Biochemist: The target is a barstar family protein from Niabella.

Target sequence: MNKASPITLNGLNFHDMDGFYTAIYSMMHLYEDWKPAHSLDALNDMLYSGFGKEPVQLVWEHSEKSRTDLGLQATRDFYQHKINQGKPYNINWAAKQLEAVNSREGATLFDIIVEIFHSHPHIELVLL

Starting binder: SREILLAHLESVIAAALRQIQSDMRARPISEEEAERIFDKIFARRARSLRRQFDVDDEEVDELRRFNRPVFRYFLRRLMEEEEERRRRRRR

Backbone model:
Amino acid sequence: MNKASPITLNGLNFHDMDGFYTAIYSMMHLYEDWKPAHSLDALNDMLYSGFGKEPVQLVWEHSEKSRTDLGLQATRDFYQHKINQGKPYNINWAAKQLEAVNSREGATLFDIIVEIFHSHPHIELVLL
Amino acid sequence: SREILLAHLESVIAAALRQIQSDMRARPISEEEAERIFDKIFARRARSLRRQFDVDDEEVDELRRFNRPVFRYFLRRLMEEEEERRRRRRR
């Protein structure tokens, strides 16, 4: 059993959230051919054991490009889409999140993803 | 719509099954333990549902009730597949 091999996520291979999900899910052990949803909640669920339960290092190469790609504008678009869609989304919550991002007090999508990884103690995230 | 909510929850079953499959490689997993894994993942997601979606506690409970039989169906298939693999290894 190999316990120390790093997993490499290359920020050059994607430029938006859908690309990120495709890239990260392609490196996971998934149940059969089930494709997880492209959502932050689905990502969080799959990190529970998608890379196994043993300690693992995830190296995010070119992470500064990803920080830009999934930065302020991507995050504004993300919450605006929920507002435009309306139900079943919580419009009031989404509007508050959008306002926080516009004032630079809220987390970007990149920040949210990093926090999700940090909430899984068996994963050591390395930003390069 | 309900369709958006159901699509948003599909990963709960997938994540639970993946975790159970991974755990079964290390040791036997009972049906009771498998049910607890599903419940834990769903409970964590339920908190997010209440925050991000315009849903109440009754709607969340209804979604849990809908997903549990689906989870159980796939869980039994997973357990049968593991038992079959053990029989084939002996033969």

Structural biologist: Every structure and binding outcome here is a computer prediction, not a measurement.

Biochemist: What does V12G do to the starting binder?

Structural biologist: V12, in helix 1, only grazes the target's D45. The replacement is predicted to be neutral, so the start remains the incumbent. Glycine makes no steady contact, and the binder's S11 shifts from the target's A42 and D45 toward A37. The valine probably contributes little.

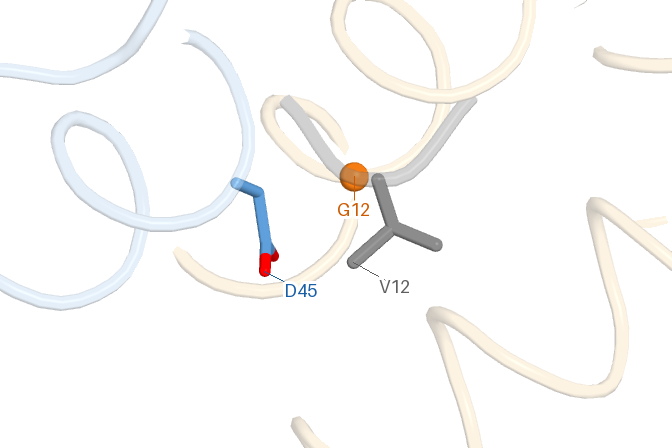
V12G near the target's D45, with the old side chain in gray, the new one in orange and target residues in blue. Here and below, any dashes link polar atoms that lie close in one sampled model; the discussion ignores those that don't recur across predictions.

Biochemist: And R51Q+F74N?

Structural biologist: R51, in helix 2, lies against the target's W93 and makes a backbone hydrogen bond to N90. F74, in helix 3, rests on the target's W34. The design is predicted to bind better and becomes the incumbent. Q51 keeps the arginine's contacts, while N74 stays against W34 and adds a hydrogen bond to it. The binder's L17 also reaches that tryptophan. A better fit there could explain the gain, but neither replacement appears alone.

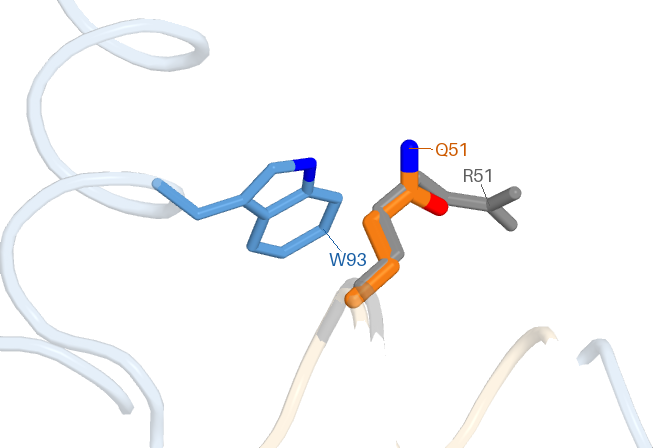
R51Q with the target's W93.

Biochemist: What about S22V, in helix 1?

Structural biologist: The serine has no steady partner on the target. Valine ranks higher and is carried forward. It settles against the target's G52 and K53, so a small hydrophobic side chain seems to use surface that serine leaves uncovered.

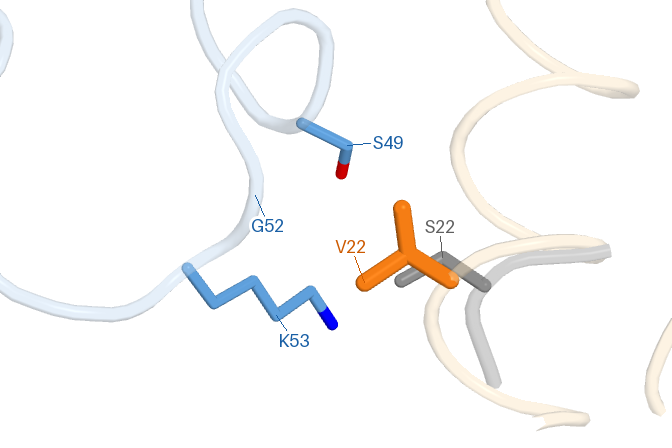
S22V with the target's S49, G52 and K53.

Biochemist: How does R18Q fare?

Structural biologist: R18, in helix 1, lies along the target's L30, M46, S49 and G50, hydrogen bonding to the backbone of the last two. Predicted binding is about the same, and the incumbent stands. Glutamine covers much of that patch and hydrogen bonds to S49 and the H29 backbone, which suggests that the positive charge is dispensable.

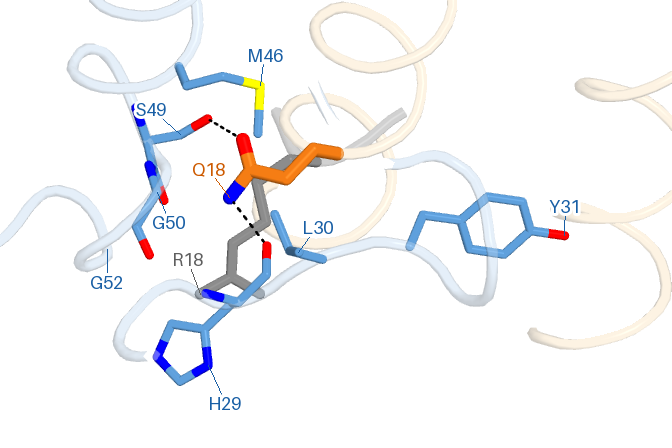
R18Q among the target's H29, L30, M46, S49 and G50.

Biochemist: What happens with L78I?

Structural biologist: L78, in helix 3, leans on the target's W34. The replacement is predicted to be deleterious and is dropped. Isoleucine touches the same ring, so the contacts do not explain the loss. Its branch close to the backbone may suit the helix less well.

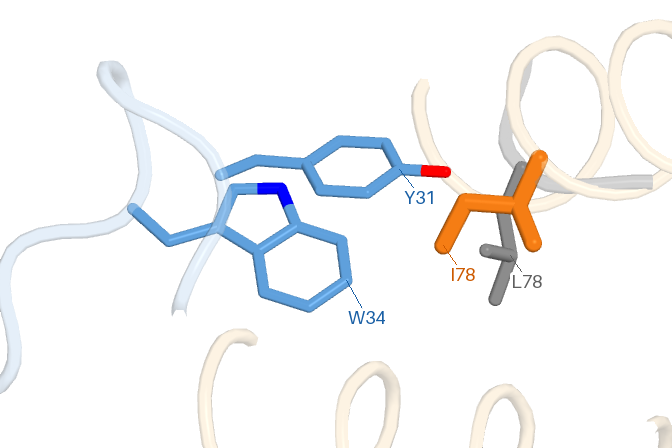
L78I beside the target's Y31 and W34.

Biochemist: And I4M+D54S?

Structural biologist: I4, early in helix 1, nestles against the target's Q85, P88 and Y89. D54, in the loop after helix 2, makes a backbone-to-backbone hydrogen bond with the target's P88. The pair ranks lower and is set aside. Serine preserves that bond, while methionine loses Q85. A poorer fit at position 4 is plausible, though losing the aspartate could also matter.

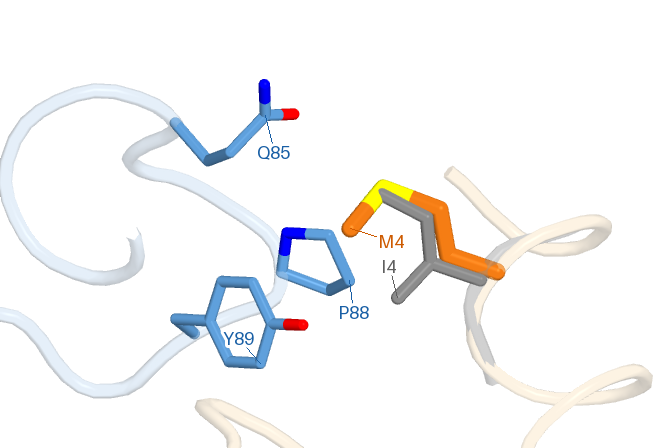
I4M with the target's Q85, P88 and Y89.

Biochemist: What does Q19E do?

Structural biologist: Q19, in helix 1, sits against the target's S49. The replacement is predicted to be neutral, so glutamine stays. Glutamate keeps that contact and forms a salt bridge with the target's K53. Such a pairing may do little more than repay the cost of taking the charges out of water.

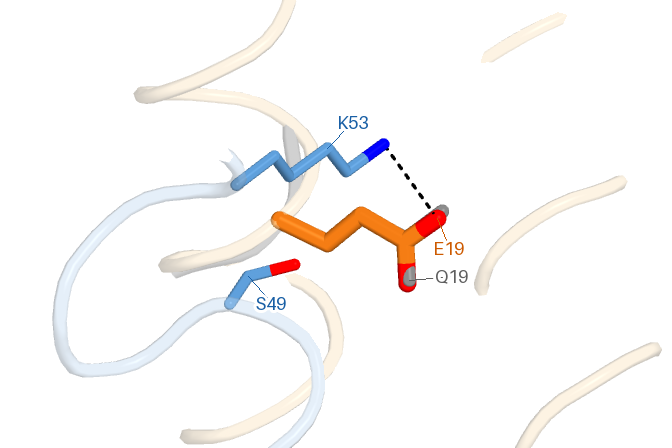
Q19E with the target's S49 and K53.

Biochemist: What about R44W+Q52I, both in helix 2?

Structural biologist: R44 forms a salt bridge with the target's D45 and lies against Y48. Q52 hydrogen bonds to the target's D41, pairs backbones with N90 and touches W93. This design is predicted to bind far worse and is discarded. The model cannot place it with confidence, so no new contacts can be trusted. Both replacements remove polar partners of target aspartates, a possible cause, but their effects cannot be separated.

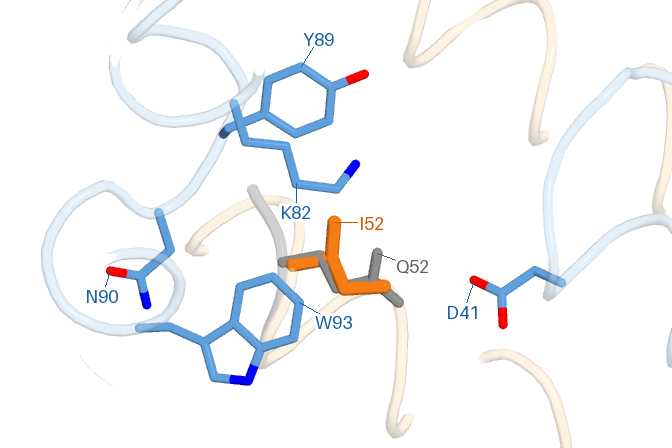
Q52I with the target's D41, Y89, N90 and W93.

Biochemist: And R44Y by itself?

Structural biologist: Here the arginine alone changes, with its bridge to the target's D45 and its contact with Y48. The design ranks far lower, and R44 stays. Tyrosine finds no steady hold on the target. I infer that this site needs a long, positive side chain that an aromatic ring cannot imitate, which also fits the result with tryptophan.

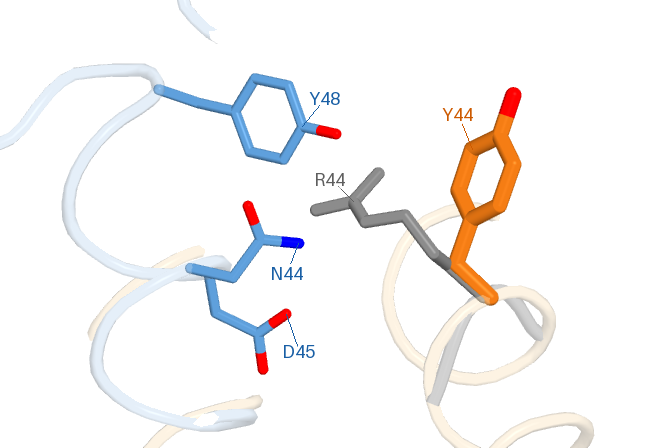
R44Y near the target's N44, D45 and Y48.

Biochemist: How about S11L?

Structural biologist: S11, in helix 1, is tucked against the target's P36, A37 and A42. Leucine is predicted to bind far worse and is not kept. It touches the same residues, but the binder's L17 loses the target's W34, and the binder's E81 loses Y31. The larger side chain probably wedges the surfaces apart.

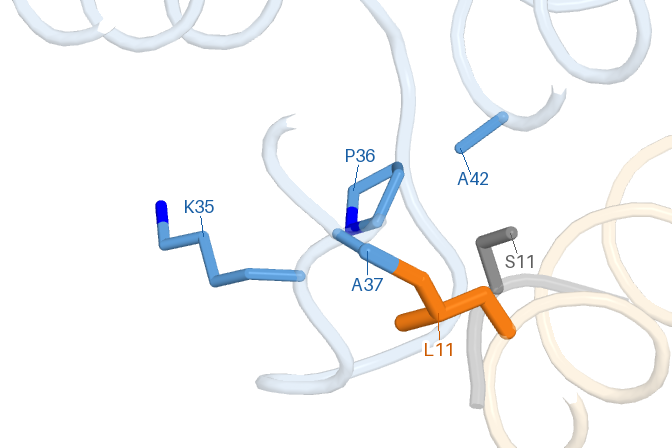
S11L with the target's P36, A37 and A42.

Biochemist: What comes of L5F+R18N+I41M?

Structural biologist: L5, in helix 1, touches the target's P88, and R18 occupies the patch around the target's M46 and S49. The binder's I41, in helix 2, just brushes the target's D45. Together they are predicted to be neutral, leaving the incumbent in place. F5 and M41 keep the old contacts, while N18 hydrogen bonds to the target's S49 and the backbone of H29 and Y31. An amide again seems acceptable at 18, although opposing effects could be cancelling.

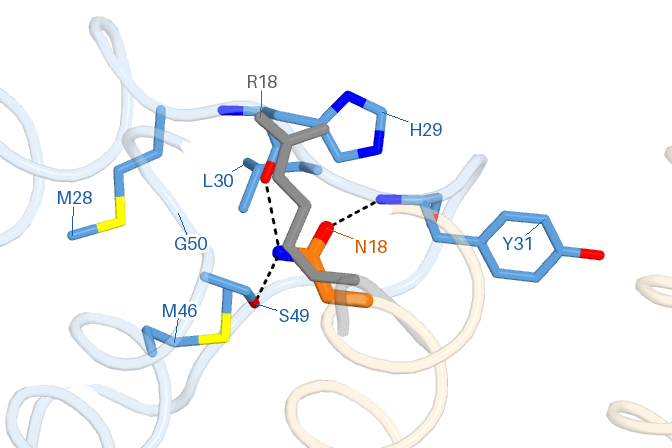
R18N among the target's H29, Y31, M46 and S49.

Biochemist: And H8E, in helix 1?

Structural biologist: H8 hydrogen bonds to the target's D41. The replacement is predicted to be beneficial and joins the incumbent. Glutamate bonds to the target's S39 instead. A carboxylate is a good acceptor for a serine hydroxyl, and that may outweigh bringing a negative charge near D41.

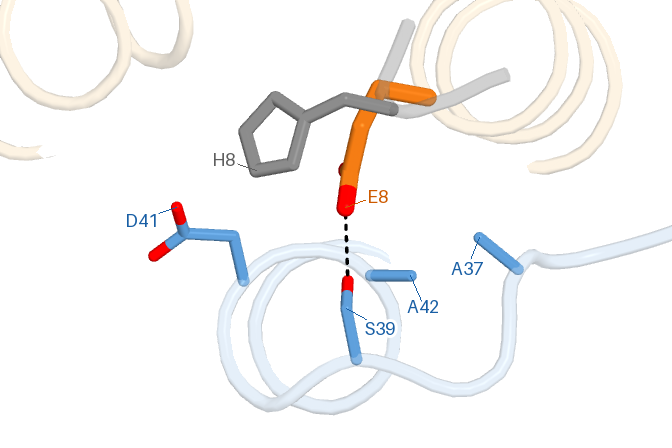
H8E with the target's S39 and D41.

Biochemist: What does R45Y do?

Structural biologist: The binder's R45, in helix 2, lies against the target's D41 and forms a salt bridge with D45. Tyrosine ranks lower, so arginine is retained. The ring touches both aspartates but cannot offset their charge. As at position 44, this acidic stretch appears to favor a positive partner.

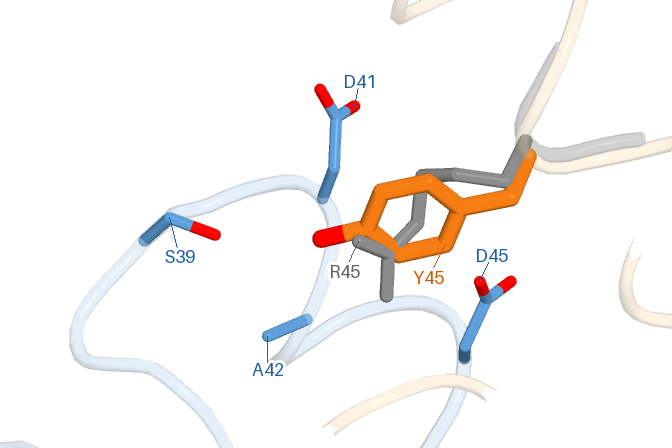
R45Y with the target's D41 and D45.

Biochemist: What about R18Q+D23N+M24Q, all in helix 1?

Structural biologist: R18 now hydrogen bonds to the backbone of the target's M28, S49 and G50. D23 has a salt bridge with the target's K53, and M24 has no steady target contact. The combination is predicted to bind better and becomes the incumbent. Q18 bonds to the backbone of the target's H29, M46 and G50, N23 holds K53 through a hydrogen bond, and Q24 makes no lasting contact. The binder's I13 and L17 also pick up the target's W34 and Y31, respectively. R18Q alone is neutral in an earlier background, so the gain may depend on the other replacements or on the combination.

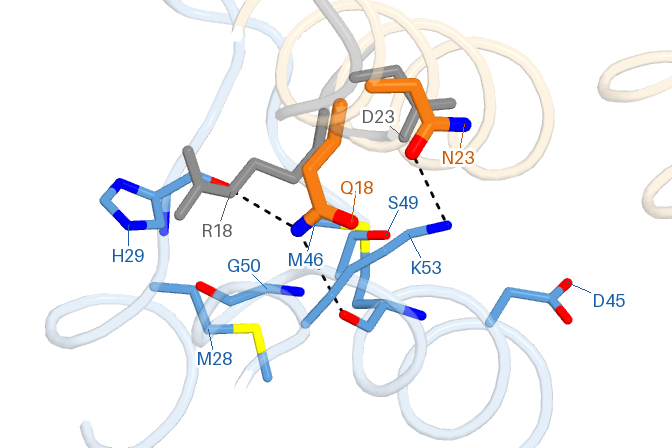
R18Q+D23N with the target's H29, M46, S49, G50 and K53.

Biochemist: And R77A?

Structural biologist: R77, in helix 3, forms a salt bridge with the target's E32. The design ranks about level with the incumbent, which keeps its arginine. Alanine gives up the bridge and only skims the target's Y31. This charge pair seems far less important than those at D45.

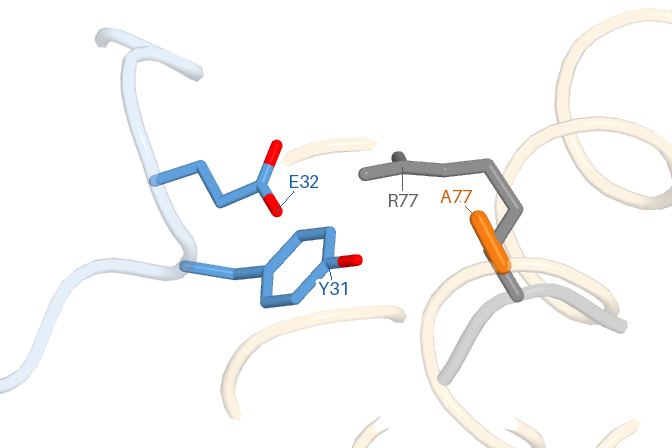
R77A near the target's Y31 and E32.

Biochemist: How does A7E compare?

Structural biologist: A7, in helix 1, is only faintly in touch with the target's A37. The replacement is predicted to be neutral and is not adopted. Glutamate makes the same marginal contact, probably leaving its charge out in water.

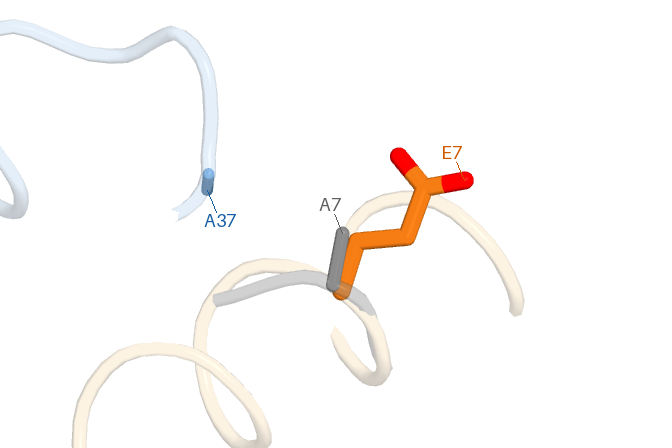
A7E near the target's A37.

Biochemist: What about A15V?

Structural biologist: A15, in helix 1, sits against the target's D45. Valine is predicted to be deleterious, so alanine remains. It reaches the target's M46 as well, but the binder's Q18 loses its hydrogen bond to the target's G50 backbone. The extra bulk may nudge the helix out of position, and valine is also a poorer helix former.

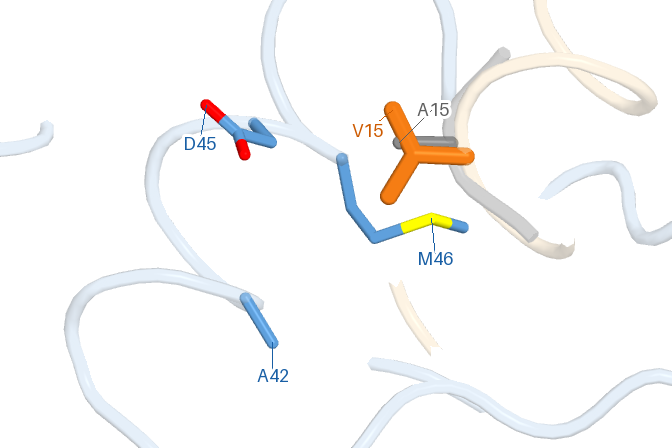
A15V with the target's A42, D45 and M46.

Biochemist: And A14G+Q52L+F53W?

Structural biologist: A14, in helix 1, rests on the target's W34. Q52 pairs backbones with the target's N90 and touches W93, and F53, in the following loop, covers the target's P88 and Y89. The design is predicted to bind worse, and the incumbent holds. L52 and W53 keep those contacts, but glycine hardly reaches W34, and the binder's A15 and Q51 lose the target's D45 and W93, respectively. Removing the alanine's methyl may loosen both packing and helix, though no single replacement can be blamed.

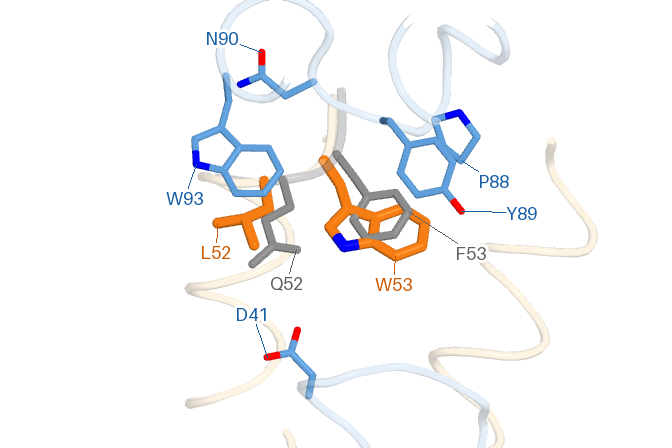
Q52L+F53W with the target's P88, Y89, N90 and W93.

Biochemist: Which design is best overall?

Structural biologist: The one carrying H8E+R18Q+S22V+D23N+M24Q+R51Q+F74N. It ranks far higher than the start, and its predicted interface is confident.

Final binder: SREILLAELESVIAAALQQIQVNQRARPISEEEAERIFDKIFARRARSLRQQFDVDDEEVDELRRFNRPVFRYNLRRLMEEEEERRRRRRR

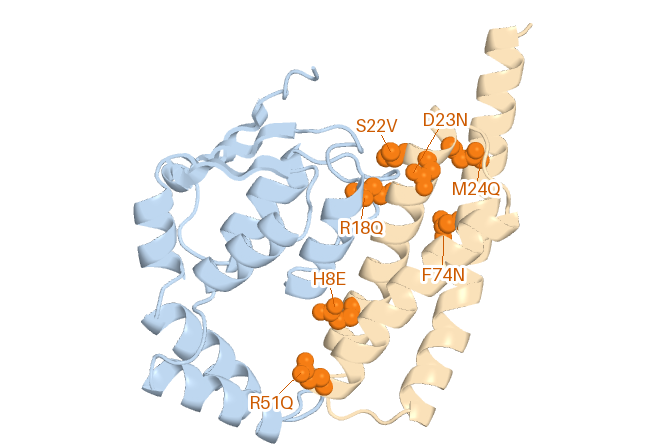
The final complex, with the target in pale blue, the binder in pale orange and side chains that differ from the start as orange spheres.

Biochemist: What does this target want from a binder?

Structural biologist: The predictions favor arginines at binder positions 44 and 45, facing the target's D45 and its neighbors. They favor small side chains where helix 1 runs close to the target, with serine at 11, alanine at 15 and probably alanine at 14. Valine at 22 and glutamate at 8 each improve predicted binding on their own, apparently by covering surface near the target's K53 and by hydrogen bonding to its S39. Position 18 accepts arginine or an amide that can bond to the target's backbone.

The modelled interface also rests on the target's Y31 and W34, met by the binder's I13, L17, N74 and L78, with leucine preferred to isoleucine at 78. At the other end, the binder's I4, L5 and F53 cover the target's P88, and Q51 and Q52 lie against the target's W93, though the evidence there comes only from combined replacements.

The predictions argue against aromatic rings in place of the helix 2 arginines and against extra bulk at 11 or 15. They give little reason to chase salt bridges from binder positions 19 or 77, where adding or removing one makes no clear difference.